Editing a minibinder against a Streptomyces WhiB family transcriptional regulator

The target, a WhiB family transcriptional regulator from Streptomyces: MSTAWMSRARCAEPGVDGELFFPRTEANMRQVAEAREMCLSCPVLALCREWALAQMPSLDGIWGGLTHTERIRRRRQEARTAAQAGPGAGVAA

The starting minibinder: PSYAELFEEVVEAMASTPGLPDLAAKTRRIRAALSPFYSDEEFAGLALGIFLLVEDDPGPLTEEEVRELWRAQGILPRPDAEEHIAEMMRILND

The two are predicted to dock like this:
């Protein structure tokens, strides 16, 4: 998957502190909310989110408006849906 | 609110959610078992993550999910983590 879209991301703009998107803990709810709000205004939000969900489960940080734990949750839900649908129906990402 | 207070709020939310009072008790047991090694900040993150993963999908947490949750809360990498993750898994599966 190409990453050329990253140069158009809101977080790539001059003056944006990249550390905002890598909270020490997701329990820092203020930092998480601030990062999410910036992602939700991002012109490439959908591309960022799709890219992040395609990465290794260990991808850290807030991407596409989703925390690391929220991406784990989505994968958990997708795994259950694929198991219910049977082989072949949920194989395509 | 302090991280200790956030932990308590999350556990109380679990206890008030149908199907999750046992998980709330287990979450307190996890903190009690691991308290010498981790901070209130780390426990708050773990409690919040546990609740988020199970609130709409209450099946058992897998070891992989727990390990990734630890990574998400900034706890990993850590030399003694595998022993402590195993302890958490024992409590969750009890």
């Amino acid at each position: 998957m190409s990453t050329a879209w990253m140069s158009r991301a809101r977080c790539a703009e001059p003056g944006v502190d990249g550390e905002l998107f890598f909270p020490r803990t997701e329990a820092n709810m203020r930092q998480v909310a601030e990062a999410r709000e910036m992602c939700l205004s991002c012109p490439v939000l959908a591309l960022c989110r799709e890219w992040a969900l395609a990465q290794m489960p260990s991808l850290d940080g807030i991407w596409g408006g989703l925390t690391h734990t929220e991406r784990i949750r989505r994968r958990r839900q997708e795994a259950r849906t694929a198991a219910q649908a049977g082989p072949g129906a949920g194989v395509a990402a | 609110p302090s991280y200790a207070e956030l932990f308590e709020e999350v556990v109380e939310a679990m206890a008030s959610t149908p199907g999750l009072p046992d998980l709330a008790a287990k979450t307190r047991r996890i903190r009690a078992a691991l308290s010498p090694f981790y901070s209130d900040e780390e426990f708050a993150g773990l409690a919040l993550g546990i609740f988020l993963l199970v609130e709409d999908d209450p099946g058992p947490l897998t070891e992989e999910e727990v390990r990734e949750l630890w990574r998400a809360q900034g706890i990993l990498p850590r030399p003694d983590a595998e022993e402590h993750i195993a302890e958490m898994m024992r409590i969750l599966n009890d």

All structures and binding outcomes here were computed, and none was measured in an experiment.

The first variant, A44E with L52V, was predicted to impair binding greatly. In the binder's third helix, L52 had rested against the target's T69, E70 and R73, and the shorter valine no longer reached E70. Position 44 only grazed the target's A27 before and after. Elsewhere, the binder's E41 gained a salt bridge to target R24, but D56 lost its bridge to target R73 and L6 left target M29. Either edit could have been responsible, and neither was kept.

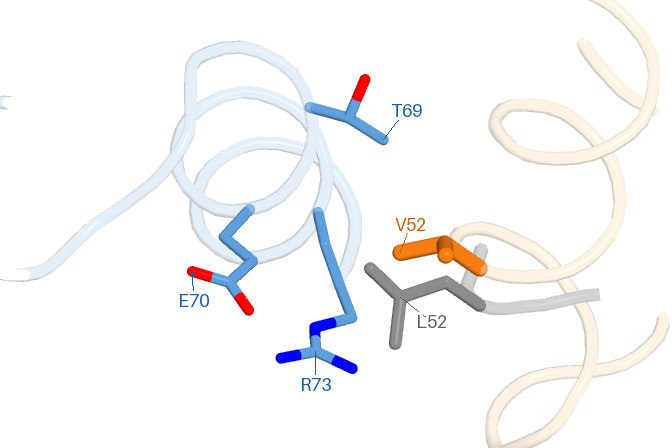
L52V beside T69, E70 and R73, with the old side chain gray, the new one orange and target residues blue. Each close-up shows one of several predicted models, with close polar atoms joined by dashes; the text counts only contacts that most of the models share.

A44M with Q73H also scored far below the starting design, and the binder could not be placed reliably. Q73, in its fourth helix, had hydrogen-bonded to the target's T25, E26 and T69. A rigid histidine ring may not reproduce those bonds, or methionine may have crowded target A27.

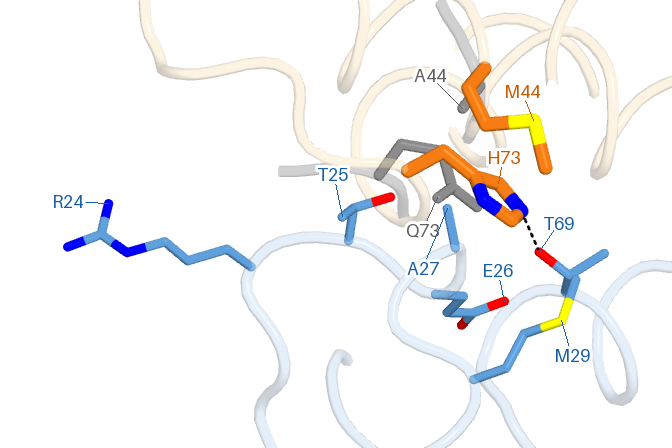
Q73H and A44M near the target's R24 to A27, M29 and T69.

With G59Y and Q73N, the modelled interaction got stronger. Loop position 59 kept its backbone hydrogen bond to the target's R76, which needs no particular side chain. Asparagine, a shorter amide than glutamine, gave up the bonds to target side chains but lay against T25 and still bonded to the backbone of E26. The binder's E41 gained a hydrogen bond to T25, suggesting a better fit along this target loop. This variant became the working design.

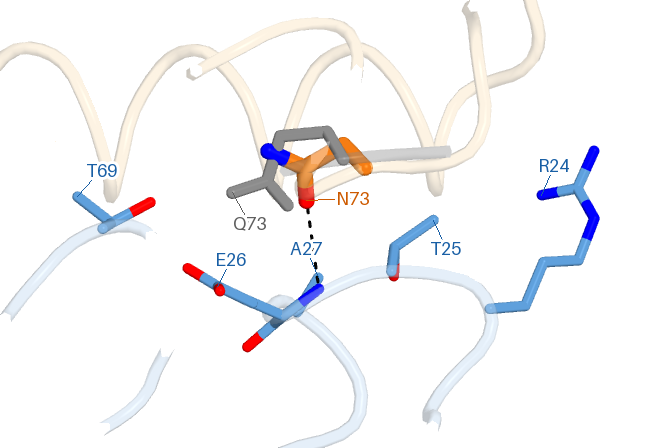
Q73N with the target's R24 to A27 and T69.

A25R, Y59G and W70F together came out ahead of the working design in the prediction. Position 25 in the second helix and position 70 in the fourth had no lasting target contact with either residue, and the restored glycine kept the backbone bond to target R76. The binder's L69 gained packing against target T69, perhaps through a small adjustment of the fourth helix, but no single edit can be credited. The working design now carried A25R, W70F and Q73N, with glycine back at 59.

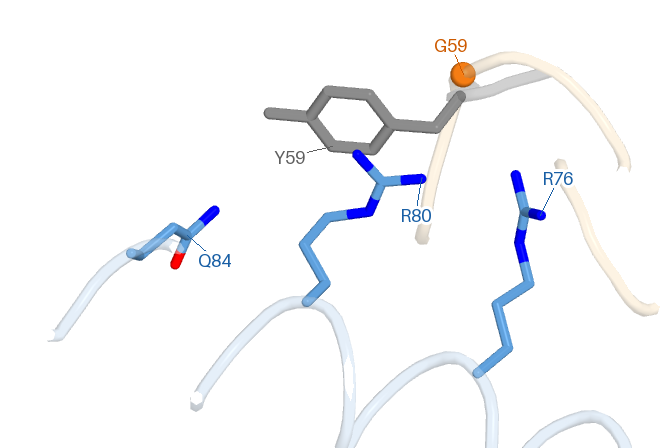
Y59G near the target's R76, R80 and Q84.

L23I, S35A and F51R left predicted binding about the same. These positions, in the binder's second and third helices, stayed clear of the target, which probably explains why even exchanging an aromatic ring for a charge mattered little. The edits were not kept.

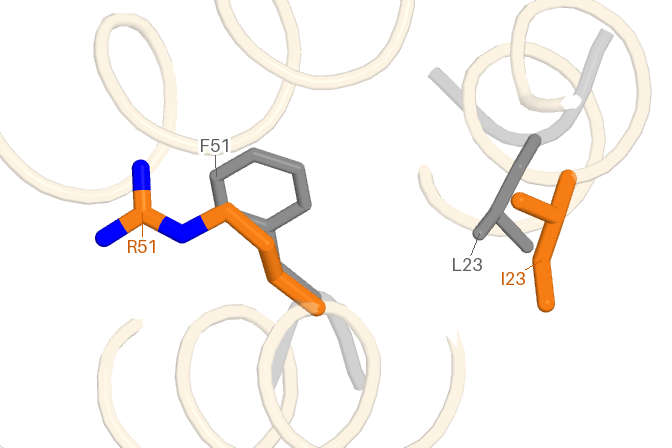
L23I and F51R, with no target residue close enough to draw.

L23I and F51R without S35A again scored level with the working design and were set aside. Neither side chain engaged the target, and the similar result suggests that S35A had not been masking a gain or a loss.

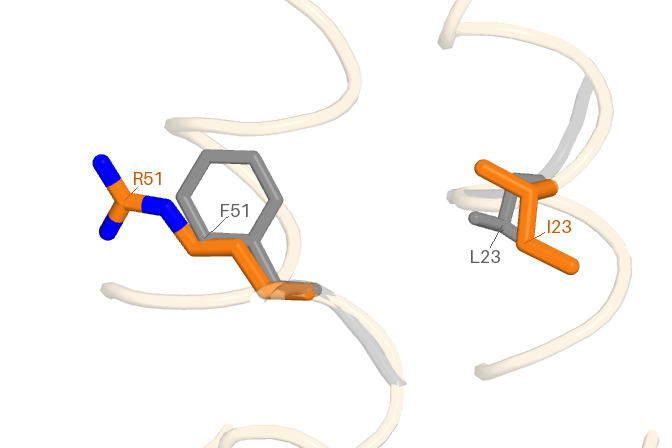
The L23I and F51R pair, with no target residue near enough to show.

R25A, F37H and P77S made no appreciable difference to the prediction and were not adopted. None of these binder positions, in the second helix and the loop after the fourth, held a target contact. Removing R25 without evident cost hints that it contributed little to the earlier gain.

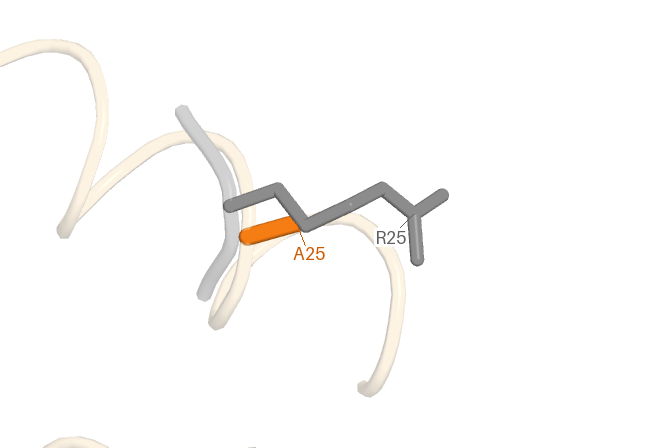
R25A, with no target residue within drawing range.

G45I with G59D came out far behind in the prediction, with no trustworthy binding arrangement. G45, in the binder's third helix, had just brushed the target's A27, so a branched side chain may have lacked room. Position 59 had accepted tyrosine, which argues against a strict need for glycine, although aspartate could have disturbed this already acidic binder loop at target R76.

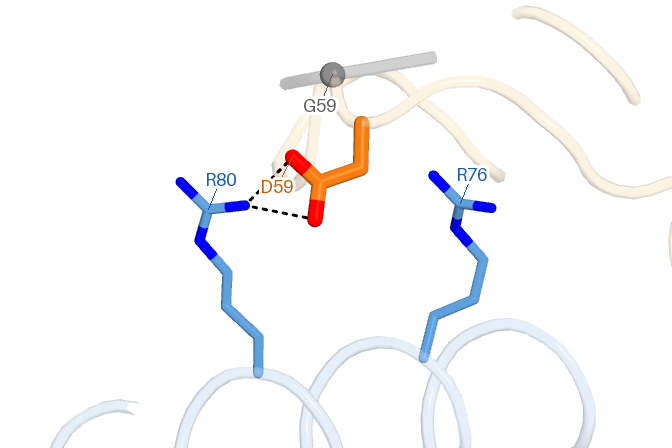
G59D beside the target's R76 and R80.

The modelled interaction became much weaker with Y3H, D57R and E65F, and the binder's position became uncertain. D57 had formed salt bridges with the target's R76 and R80, and the binder's E65 had also paired with R76. The edits put a positive charge and an uncharged ring where acids had met arginines, a plausible cause of the decline. Histidine also replaced the first-helix tyrosine that covered target A27, so the causes cannot be separated.

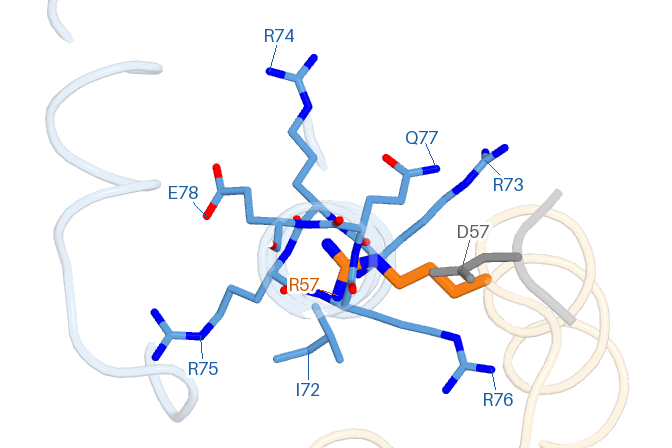
D57R laid onto the earlier design's pose, beside target residues I72 to E78.

F37H with F51R scored about the same as the working design, which was retained. Neither position contacted the target. The binder's D56 lost its salt bridge to target R73, suggesting that this pairing alone was dispensable.

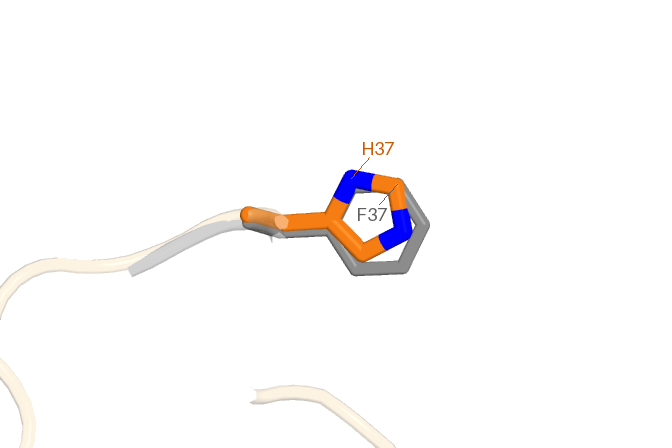
F37H, with no target residue close enough to draw.

V54D, D56W and A72G were predicted to impair binding severely, leaving no dependable model of the complex. The binder's V54 had only skimmed target R76, D56 had paired with target R73, and A72 had rested on target H68. Because the D56 bridge seemed expendable, other effects are likelier: the bulk of tryptophan, a new charge at 54, or glycine removing a methyl contact and loosening the fourth helix.

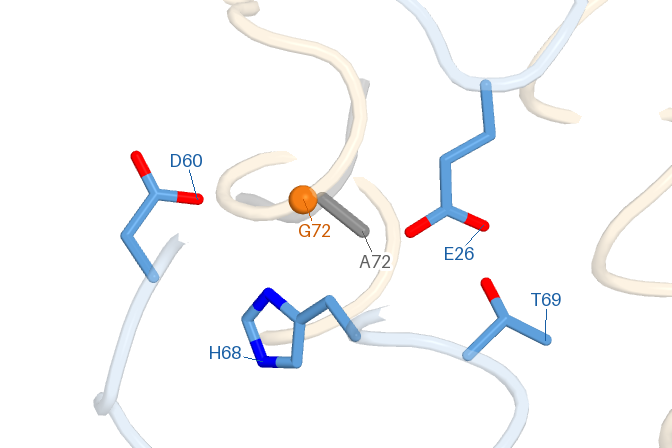
A72G near the target's E26, D60, H68 and T69.

L52F, E55N and N73V scored far below the working design, and the docking became unreliable. Phenylalanine may have been too large for the leucine's place against target T69, E70 and R73. Asparagine removed the charge with which E55 had paired with R73. Valine at binder position 73 had no amide to bond with the backbone of target E26. Any of these could have contributed.

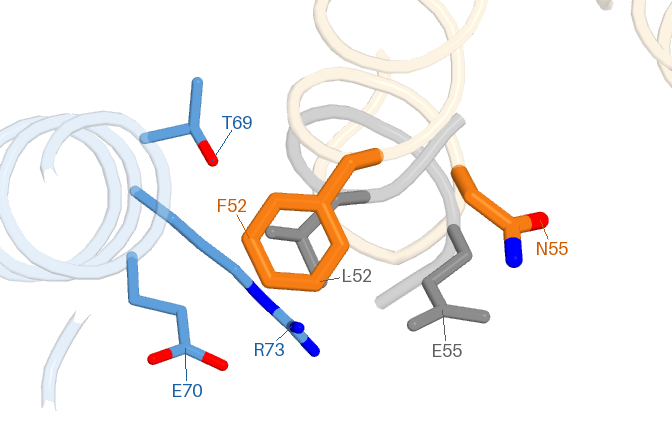
L52F and E55N beside the target's T69, E70 and R73.

Predicted binding fell sharply with L6K, E41W and E65Q, and the binder had no well-defined placement. L6 had met the target's nonpolar A27 and M29, an unfavorable setting for lysine's charge. Tryptophan put a large ring where E41 had hydrogen-bonded to target T25. Glutamine kept roughly the shape of E65 but could not form its salt bridge to target R76.

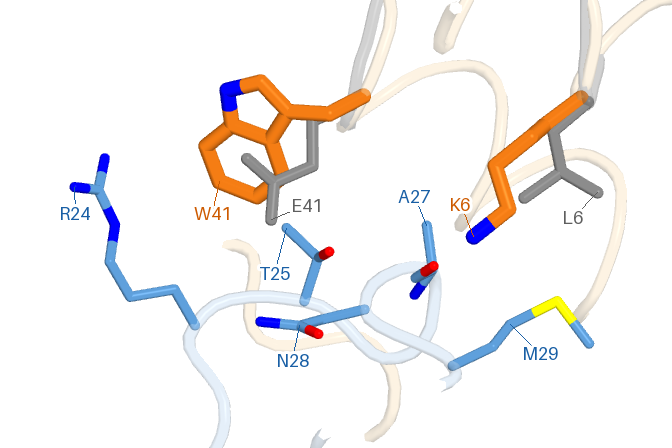
E41W and L6K laid onto the earlier design's pose, near the target's R24, T25, A27, N28 and M29.

E41L, E55W and A72Q likewise came out far behind in the prediction, without a credible bound structure. Leucine could not supply the side-chain hydrogen bond from E41 to target T25, and tryptophan could not supply the charge pairing of E55 with target R73. Glutamine may also have overfilled the space alanine occupied beside target H68.

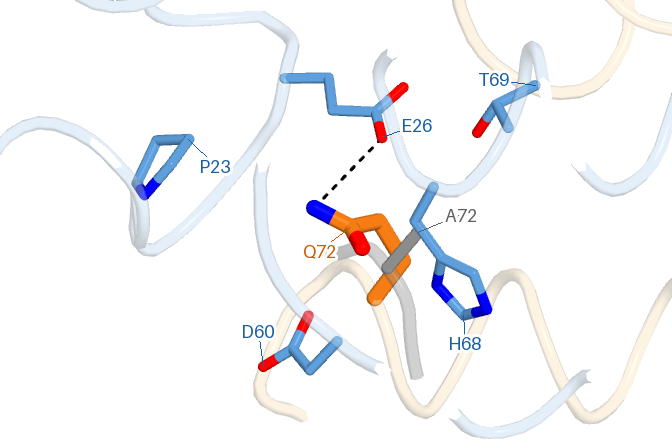
A72Q among the target's P23, E26, D60, H68 and T69.

L69G with A72K made the modelled interaction much weaker. The lysine did find partners on the target, forming a salt bridge with D60 and a hydrogen bond to the backbone of P23 while lying against E26 and H68. However, glycine lost the leucine's packing on target T69 and only grazed I72. The binder's N73 also let go of target T25 and E26, and its R71 left target S58. The fourth helix may have shifted, pushed by lysine or loosened by glycine, so new contacts at one residue came with losses at its neighbors.

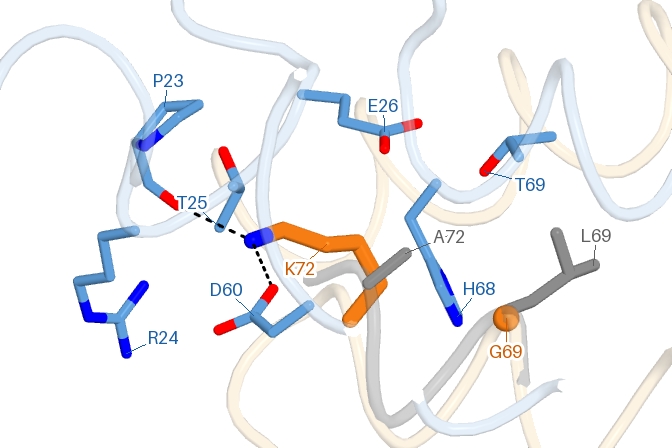
A72K and L69G with the target's P23 to E26, D60, H68 and T69.

For L23I with R78M, the prediction hardly moved. Neither the second-helix position nor the loop position engaged the target. The binder's L53 gained packing against target R76 without evident benefit, and the working design stayed as it was.

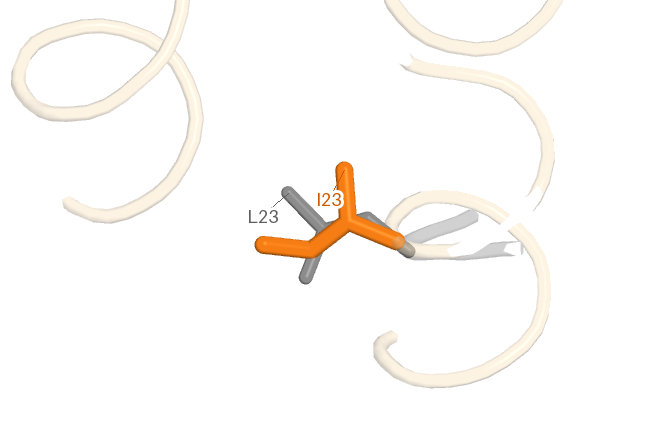
L23I, with no target residue near enough to show.

F37H with P77S scored on a par with the working design and was not carried forward. Both positions again lay off the interface. The binder's E68 lost contact with target P57, which appeared to matter little.

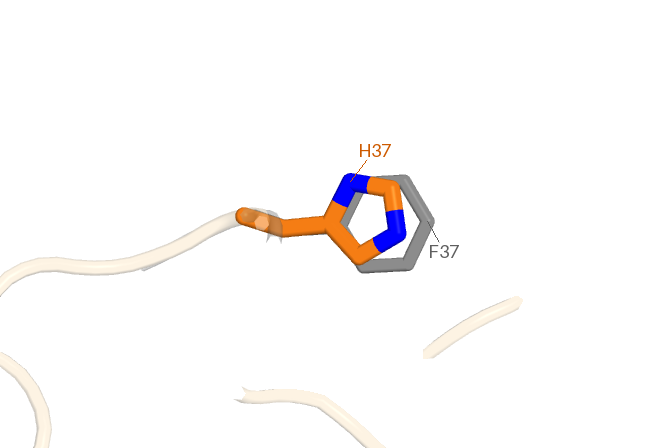
F37H, with no target residue within drawing range.

L52I with V54T left predicted binding essentially unchanged, and neither edit was kept. Isoleucine stayed against target T69 and R73 but lost E70, while threonine skimmed target R76 as valine had. The binder's E55 and D56 lost their bridges to R73 and L48 left target A27, whereas the backbone of P60 gained a hydrogen bond to target R80. Since the first variant had also lost the E70 contact and the D56 bridge, its decline more likely reflected A44E or valine's smaller size.

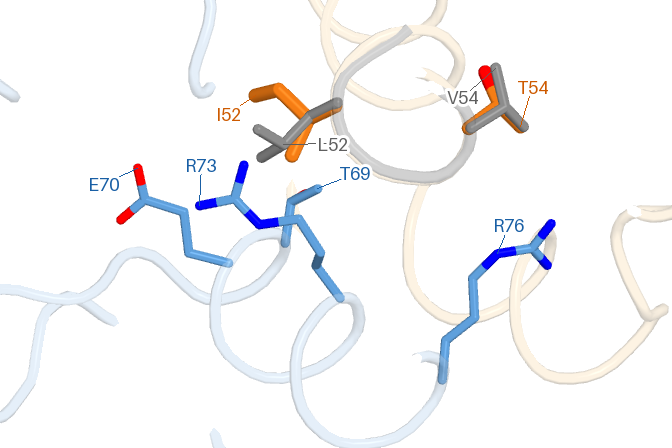
L52I and V54T beside the target's T69, E70, R73 and R76.

The best design overall was the working design carrying A25R, W70F and Q73N. It scored far above the start, with a confidently predicted interface.

Its sequence: PSYAELFEEVVEAMASTPGLPDLARKTRRIRAALSPFYSDEEFAGLALGIFLLVEDDPGPLTEEEVRELFRANGILPRPDAEEHIAEMMRILND

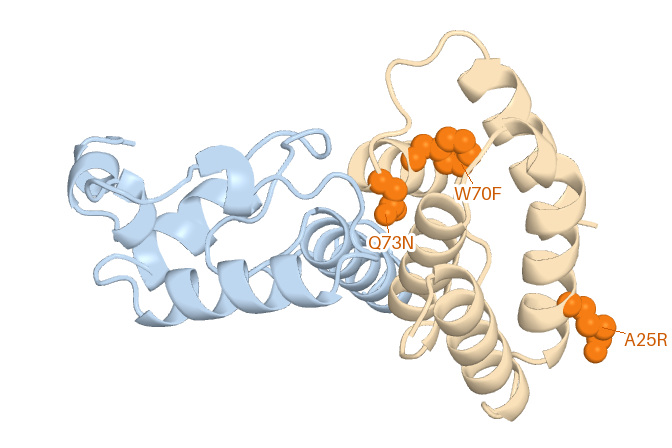
The final complex, with the target pale blue, the binder pale orange and side chains that differ from the start as orange spheres.

For this target, the predictions favored an acidic surface facing its arginine-rich helix. The binder's D57 paired with target R76 and R80, and E65 with R76, supported by backbone bonds from L53, D57, G59 and P60. The bridges from E55 and D56 to target R73 appeared more expendable. Alongside these charges, the models favored medium-sized aliphatic side chains at binder positions 52, 53 and 69, around target T69, I72 and R73, with isoleucine tolerated at 52.

At the target's loop from R24 to A27, the predictions favored polar partners: E41 bonding to T25, the short amide of N73 bonding to the E26 backbone, and the G74 backbone meeting that of R24. The binder's Y3, L6 and L48 covered target A27, with L6 also reaching M29. Near target S58 and H68, the favored arrangement was a small A72 accompanied by E68 and R71.

The predictions disfavored variants that added bulk at binder positions 44, 45 or 72, put glycine into the fourth helix, placed a charge at 6, or replaced the acids at 41, 57 or 65. Those edits always came in combination, so each is a caution rather than an isolated effect. Variants confined to positions away from the target left predicted binding much as it was.